# Nanobody substitutions against an AraC family regulator

The target, an AraC family transcriptional regulator from Haliscomenobacter, or possibly one domain of it: MEHLFSLRQTQLEHKSGRPQTDPQLVFEHIKSYFAERLQEKITLDELCKHFNCDKFKLLRQFKQHTGLSPINYLISLRIEEAKKLMYSNLPLVQIALESGFYDQSHFSNYFLKFVGLTPQVYRKSCLK

The starting nanobody (VHH), 112 residues long: EVQLVESGGGLVQAGGSLRLSCVASGISIRYSAMAWYRQPPGNERDWVATIGARGTAYADSVKGRFTVSRDNAKNTLYLQMNSLEPEDTATYYCWDAKRKIWGQGTLVTVSS

Computed backbone of the complex, before any changes:
């Protein structure tokens, strides 16, 4: 009946009365939330509590909007941060940790999945 | 308003131990990747160790001798340094990777 992201407008507008929240604006707030917290362990439950939303509706609607689950979207942002850090001389293990990955193996597996190259090949071949 | 302050440096004999602290104020380090770097006299700043939200990593030269840890309740990053060698002599710096800020450094001198 009612859409997930059209509820709880007052909880998103803490300070003063504002226009009804556009569902696309809620998704942009979630994207910004992730961008500010790349290195944090974020669970779906914590995300839903923060945005006061239903877990199943969030999963479905966020994927419909972005093409990715919320957690895979966060991982994509970590991959982009890692690409930026690869211009430095930092060891790959440090890049992994600074980008929010558990260790170098975790980083390499997701990097290969999202980019199509290992981090070592990417740094050597694509960044020159 | 945001500050990282290192302490615990000093003069120590080779083979000795020292624990460095980095106290953060104005920010929480709980979710940051935090690191230690060191700058030997007359040299470039070198990476020593990093603690992320979920793991740690060390430079080869310190593995097995140094341990990075943090105490979120005290908002403090630690570096336990054991089996110190004269080549460990340096100014040690704390780094917050999330906010890209440095501490002021603490000098460690290891005498032979």
């Amino acid at each position: 009946m009612e859409h997930l992201f059209s509820l709880r407008q007052t909880q998103l507008e803490h300070k003063s009365g504002r226009p009804q929240t556009d569902p696309q604006l809620v998704f942009e707030h979630i994207k910004s939330y992730f961008a500010e917290r790349l290195q944090e362990k974020i669970t779906l439950d914590e995300l839903c509590k923060h945005f006061n939303c239903d877990k199943f509706k969030l999963l479905r609607q966020f994927k419909q909007h972005t093409g990715l689950s919320p957690i895979n979207y966060l991982i994509s942002l970590r991959i982009e941060e890692a690409k930026k850090l690869m211009y430095s001389n930092l060891p790959l293990v440090q890049i992994a940790l600074e980008s929010g990955f558990y260790d170098q193996s975790h980083f390499s597996n997701y990097f290969l999945k999202f980019v199509g190259l290992t981090p070592q090949v990417y740094r050597k071949s694509c960044l020159k | 308003e945001v500050q990282l302050v290192e302490s615990g440096g000093g003069l120590v004999q080779a083979g000795g131990s020292l624990r460095l602290s980095c106290v953060a104020s104005g920010i929480s380090i709980r979710y940051s990747a935090m690191a230690w770097y060191r700058q030997p006299p007359g040299n470039e700043r070198d990476w020593v160790a990093t603690i992320g939200a979920r793991g740690t990593a060390y430079a080869d030269s310190v593995k097995g001798r140094f341990t990075v840890s943090r105490d979120n309740a005290k908002n403090t990053l630690y570096l336990q340094m054991n089996s110190l060698e004269p080549e460990d002599t340096a100014t040690y710096y704390c780094w917050d990777a999330k906010r890209k800020i440095w501490g002021q450094g603490t000098l460690v001198t290891v005498s032979s």

The site combined a target loop around Q39, E40 and K41, a helical stretch carrying V93, Q94, L97 and E98, and a second loop running through G100, F101 and Y102. All three nanobody CDRs reached it, as did framework residue W47. Numbering is sequential along each chain and follows no antibody scheme.

Every structure and outcome here came from computational prediction, and none from an assay. Each variant was built on, and compared with, the incumbent, the best design up to that point.

## CDR3 and CDR1 beside the acidic residues

The first substitution was A97S in CDR3, where the alanine rested against target E98. Predicted binding was improved, and the variant became the incumbent. The serine kept that contact and added a hydrogen bond to target Q39, so a small hydroxyl probably satisfied a polar neighbor that a methyl group could not.

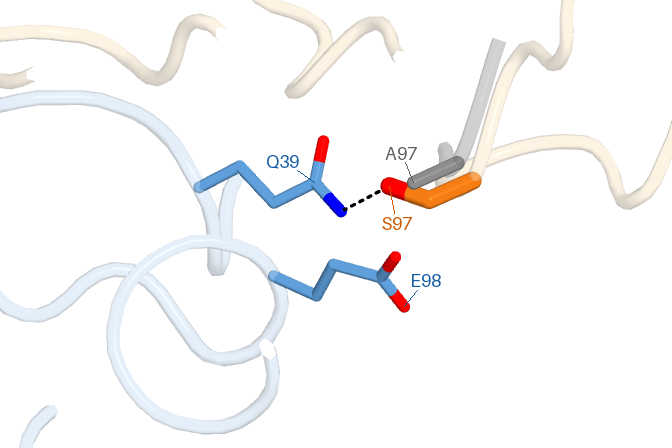
A97S beside target Q39 and E98, with the old side chain gray, the new one orange and target residues blue. In every panel, a dashed line is a polar contact in that particular model; some don't hold up in repeat predictions, and the text doesn't count them.

Y31N, A33V and K98R came together. On the target, Y31 had touched E40, A33 had met E98 and made a backbone hydrogen bond to Q39, and K98 had bonded to the E36 backbone. Computed binding went down. Those contacts all survived, while V33 added packing against Q39 and L97 and R98 gained a salt bridge to E40. The contacts did not explain the decline.

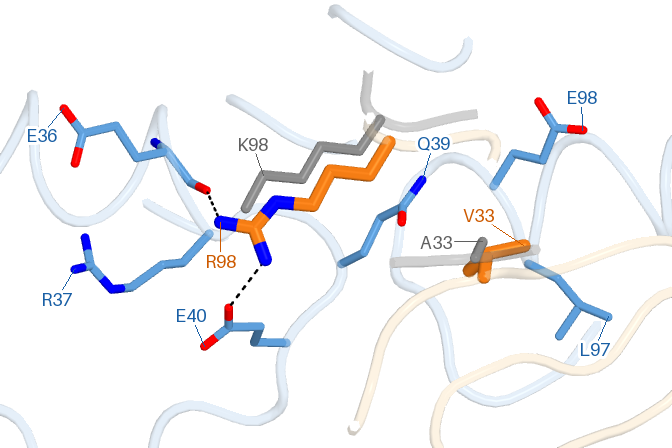
A33V and K98R with target E36, Q39, E40, L97 and E98.

## CDR2 and its neighbors in CDR1

R54Y replaced an arginine that lay against target Y102 and K41, close to the lysine's like charge. Predicted binding was essentially unchanged, and the incumbent stayed. Tyrosine touched the same two residues without the charge conflict, but that relief apparently counted for little here.

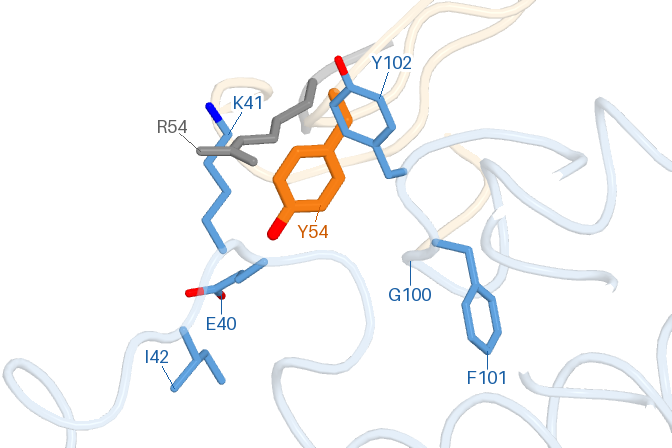
R54Y near target K41 and Y102.

T50N altered a threonine in contact with target L97. Computed binding held about level, so T50 remained. The asparagine met target Q94 and hydrogen-bonded to E98, while binder W47 lost its bond to Q94. The gains and losses may have cancelled.

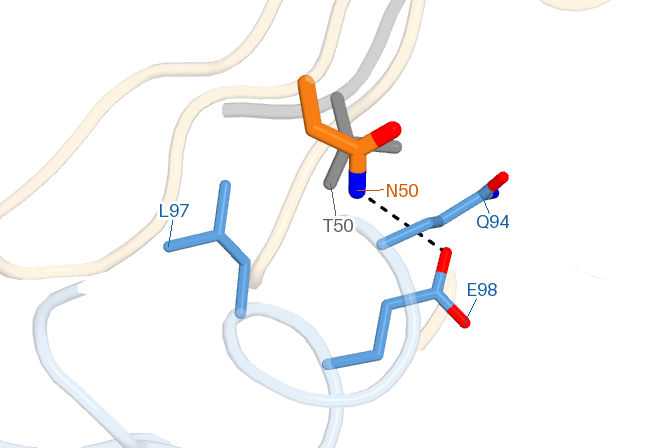
T50N among target Q94, L97 and E98.

Y31M and A35P changed the tyrosine against target E40 and an alanine that only grazed Q94. This variant was expected to be a much weaker binder, and it could not be placed reliably on the target. Proline may have disturbed the strand at position 35, though it was not tested alone.

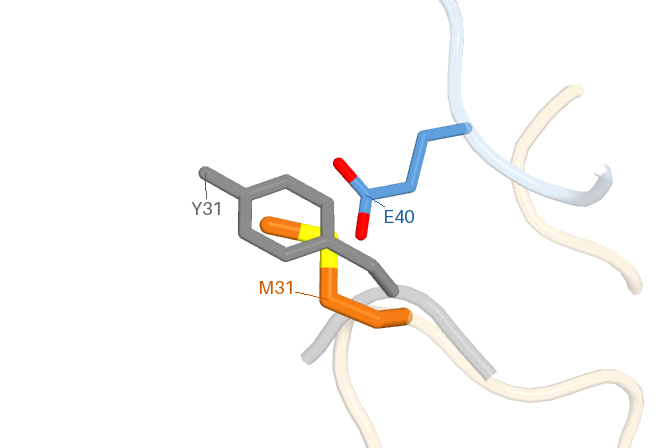
Y31M beside target E40.

A33K and G55W enlarged two small residues: A33 sat against target Q39 and E98, and G55 brushed L97 and Y102. Predicted binding was sharply reduced. No dependable complex emerged, plausibly because one or both side chains needed more room than the interface offered.

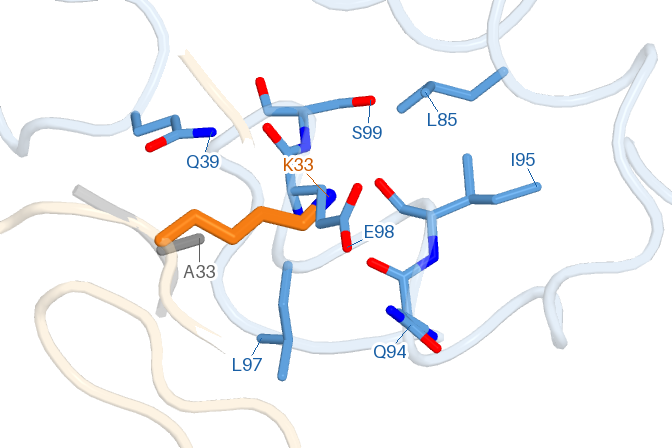
A33K, with the variant laid onto the earlier design's pose, near target Q39, L97 and E98.

I29F and Y31R paired a position lacking any steady target contact with the tyrosine on E40. The pair was expected to hurt. F29 still found no lasting partner, while R31 formed a salt bridge with target E40 but also approached target R37. That repulsion, or a change in loop shape from F29, may have outweighed the bridge.

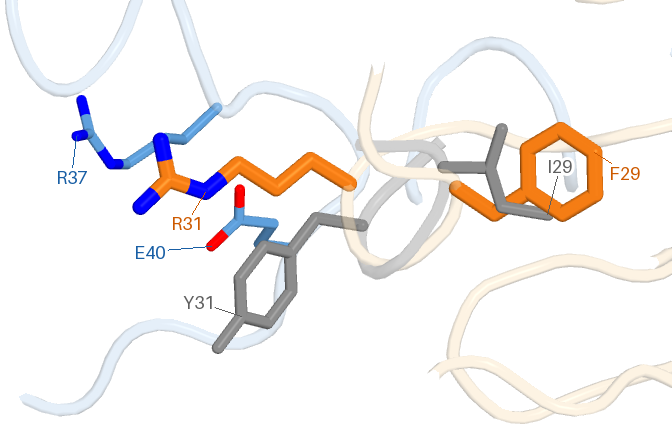
Y31R and I29F with target R37 and E40.

Y31K replaced the same tyrosine, alongside A53P at an alanine that skimmed target Q39 and K41. Computed binding went up, and both substitutions were carried forward. K31 made a salt bridge to E40 without the close approach to R37 seen with arginine. P53 hardly met Q39, and binder A33 lost its contact with target E98. Charge pairing or a stiffer CDR2 could each have helped.

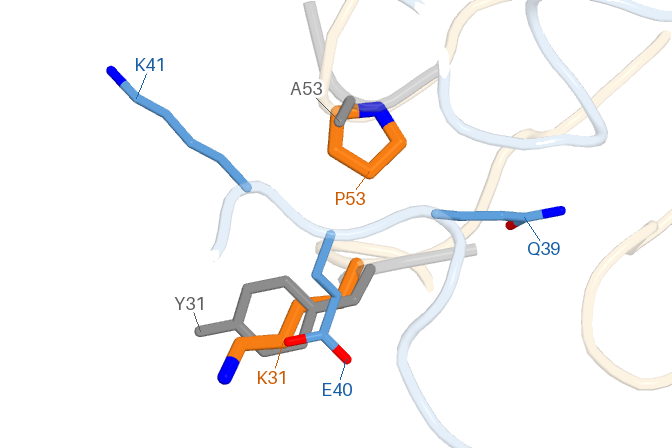
Y31K and A53P beside target Q39, E40 and K41.

## CDR2 along the G100 to Y102 loop

R54Y was tried on this new incumbent, whose arginine touched target Y102, hydrogen-bonded to the G100 backbone and lay near the like charge of R78. This time predicted binding was reduced. Tyrosine spread across K41, G100, F101 and Y102, but the hydrogen bond disappeared, as did the contact between binder W47 and target V93. Broader packing seemingly failed to cover those losses.

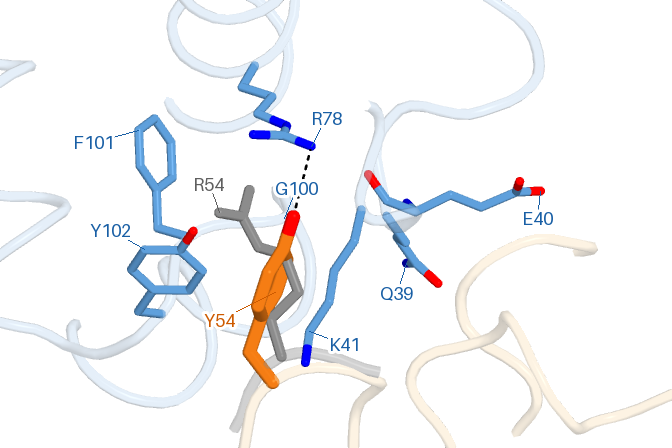
R54Y with target K41, R78, G100, F101 and Y102.

The next variant combined G52N, R54Y and G55S. The arginine still bonded to target G100, whereas G52 had no steady partner and G55 only brushed L97 and Y102. The combination was predicted to boost binding and became the incumbent. N52 leaned on target L97 and hydrogen-bonded to the backbones of L97 and F101. S55 bonded to the Y102 backbone, and Y54 lay against K41, F101 and Y102. Binder A33 also gained packing against target Q39 and E98. The new polar side chains may have anchored the loop in a way that suited tyrosine, but their separate shares were unresolved.

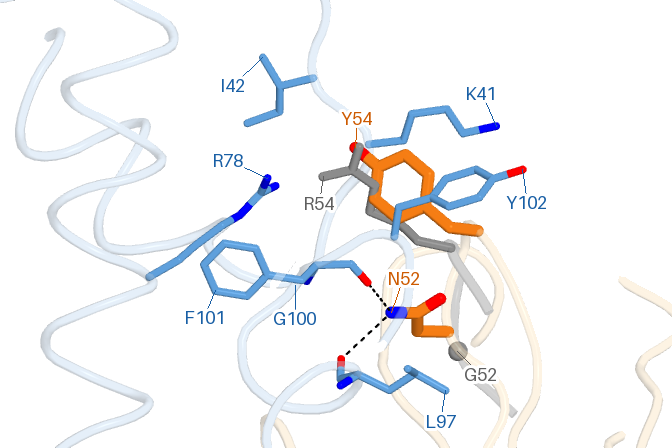
R54Y and G52N with target K41, L97, F101 and Y102.

T56Y and K98T changed a threonine at the fringe of target L97 and a lysine that bonded to the E36 backbone and formed a salt bridge with E40. Computed binding fell. Y56 remained peripheral, and T98 made neither of the lysine's bonds. Binder K100 gained a salt bridge to target E81, but A33 lost its bond to Q39, W47 left V93 and Y54 left F101. Threonine was probably too short to hold that edge of the interface.

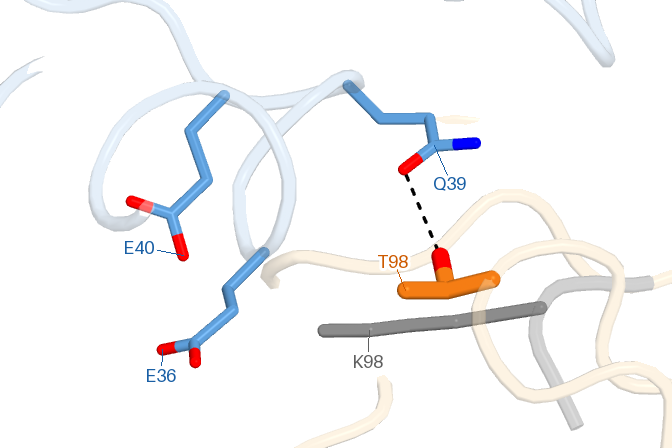
K98T near target E36, Q39 and E40.

P53S and S55G replaced a proline lightly touching target Q39, E40 and K41 and the serine bonded to the Y102 backbone. The result was expected to be a weaker binder. Both new residues made only glancing contacts, the Y102 bond was gone, and binder A33 stopped packing against Q39. The missing hydroxyl, a floppier loop or both could account for this.

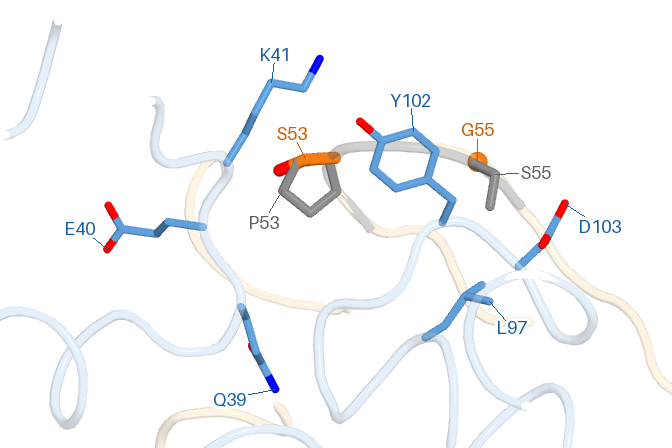
P53S and S55G with target Q39, K41, L97 and Y102.

## The surface around L97 and E98

T56S and S97R changed the peripheral threonine near target L97 and the serine that bonded to Q39 and touched E98. Predicted binding was improved, making this the incumbent. S56 stayed marginal, while R97 reached target L85 and formed a salt bridge with E98. Binder T50 gained packing and a hydrogen bond with E98, although W47 lost its bond to Q94. Arginine seemed the likelier contributor, since it offers both a long aliphatic stem and a positive tip, but it was not isolated.

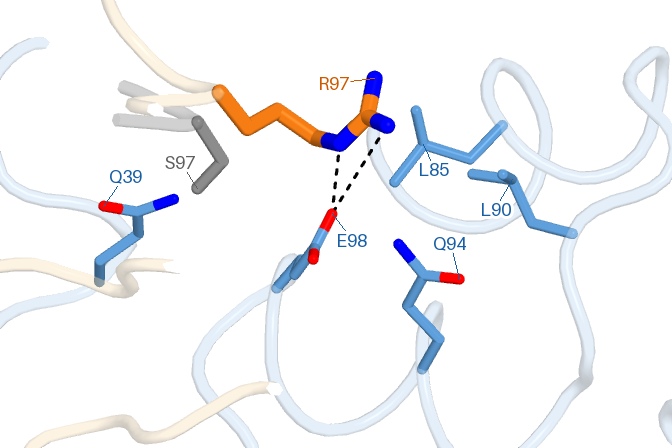
S97R among target Q39, L85 and E98.

A33F and S55R replaced the alanine nestled against target Q39 and E98 and the serine bonded to Y102. They were predicted to diminish binding greatly, leaving no trustworthy arrangement of the two proteins. As with the earlier enlargement of these positions, crowding was a reasonable suspicion.

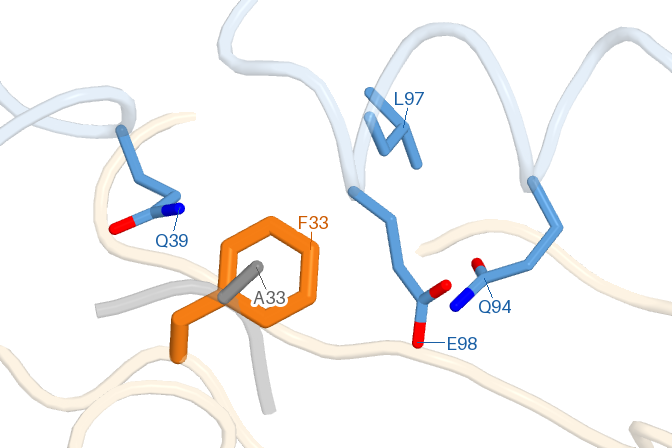
A33F near target Q39, L97 and E98.

A57K and R97K altered an alanine on target V93 and the arginine against L85 and E98. Computed binding dropped steeply, and the nanobody's position became uncertain. A charged lysine may have suited the nonpolar V93 poorly, or K97 may have failed to reproduce arginine's reach and hydrogen bonding.

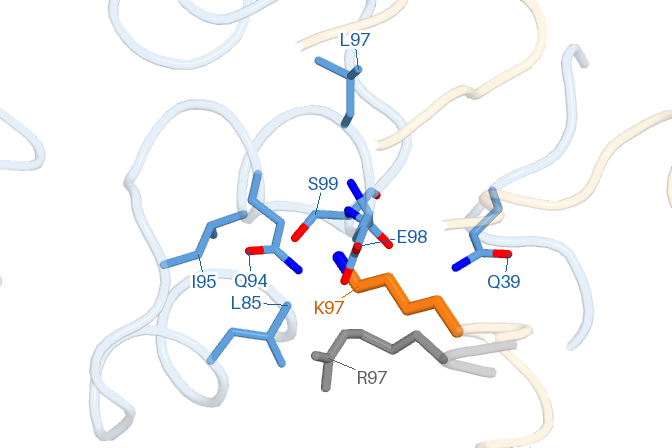
R97K, with the variant laid onto the earlier design's pose, near target Q39, L85 and E98.

N52Y and S56N changed the asparagine bonded to the target L97 and F101 backbones and the serine just reaching L97. The pair was expected to hurt severely, and no credible binding geometry was found. A bulky ring would be unlikely to replace the amide's two backbone bonds, though N56 could also have mattered.

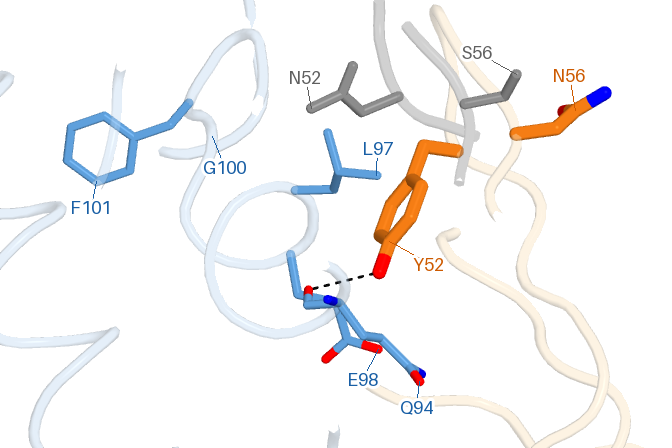
N52Y and S56N near target L97, G100 and F101.

A33N, T50E and Y54V came together. On the target, A33 had engaged Q39 and E98, T50 had touched L97 and bonded to E98, and Y54 had covered K41, F101 and Y102. Predicted binding was far weaker, with no reliable placement. Glutamate beside target E98 probably introduced repulsion, while crowding at 33 and lost aromatic surface at 54 were also possible.

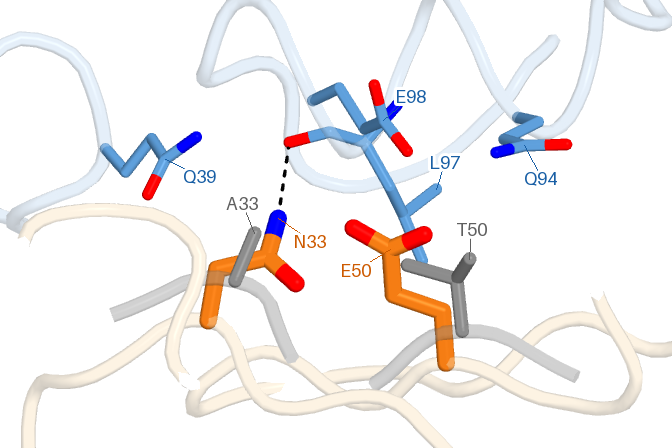
T50E and A33N with target Q39, L97 and E98.

## Position 54 between K41 and Y102

Y54R alone replaced the tyrosine lying against target K41, F101 and Y102. Computed binding went down. Arginine kept K41 and Y102 and recovered the G100 backbone bond, but lost F101 and sat near target R78. With N52 and S55 present, an uncharged ring apparently fitted better, although the same tyrosine had been neutral or unfavorable in earlier backgrounds.

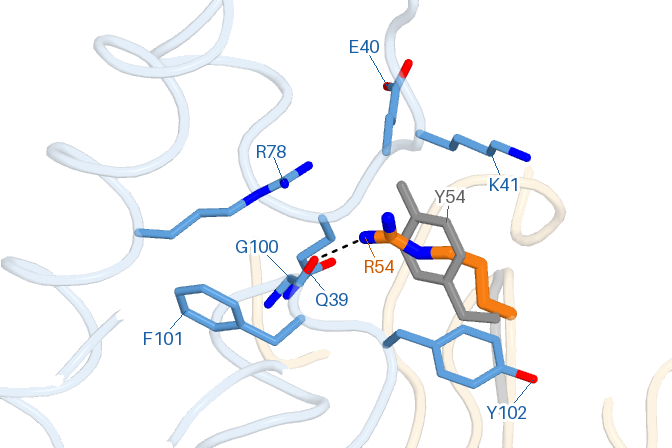
Y54R with target K41, R78, G100, F101 and Y102.

## What the predictions favored

The best design carried Y31K, G52N, A53P, R54Y, G55S, T56S and A97R. It had a confidently modelled interface and was expected to be a much stronger binder than the start.

Its sequence: EVQLVESGGGLVQAGGSLRLSCVASGISIRKSAMAWYRQPPGNERDWVATINPYSSAYADSVKGRFTVSRDNAKNTLYLQMNSLEPEDTATYYCWDRKRKIWGQGTLVTVSS

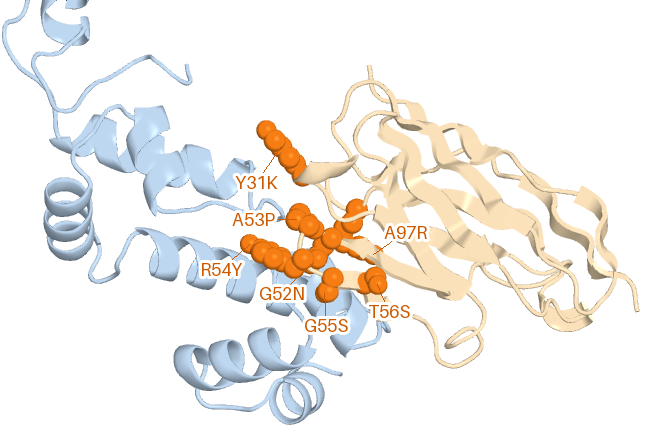
The whole final complex, with the target pale blue, the binder pale orange and side chains that differ from the start as orange spheres.

The predictions favored a CDR2 with compact polar side chains, N52 and S55, bonding to the target backbone at L97, F101 and Y102. In that setting, and with P53 alongside, they preferred tyrosine to arginine at 54. Around target E98 they favored arginine at binder position 97, threonine at 50 and a small alanine at 33, whose backbone held target Q39.

At the acidic edge, the favored design had lysines at 31 and 98, with K31 touching target E40 and K98 bonding to the E36 backbone, though neither showed a salt bridge in the final model. Binder W47 and A57 supplied nonpolar contact around target P91 and V93, and binder Y37 hydrogen-bonded to Q94.

The predictions disfavored variants with larger residues at 33, bulky ones at 52 or 55, proline at 35, glutamate at 50, threonine at 98, or lysines at 57 and 97 together. They also suggested caution with arginines near target R37 or R78. Most of these warnings came from combined substitutions, so they marked risks rather than individual causes.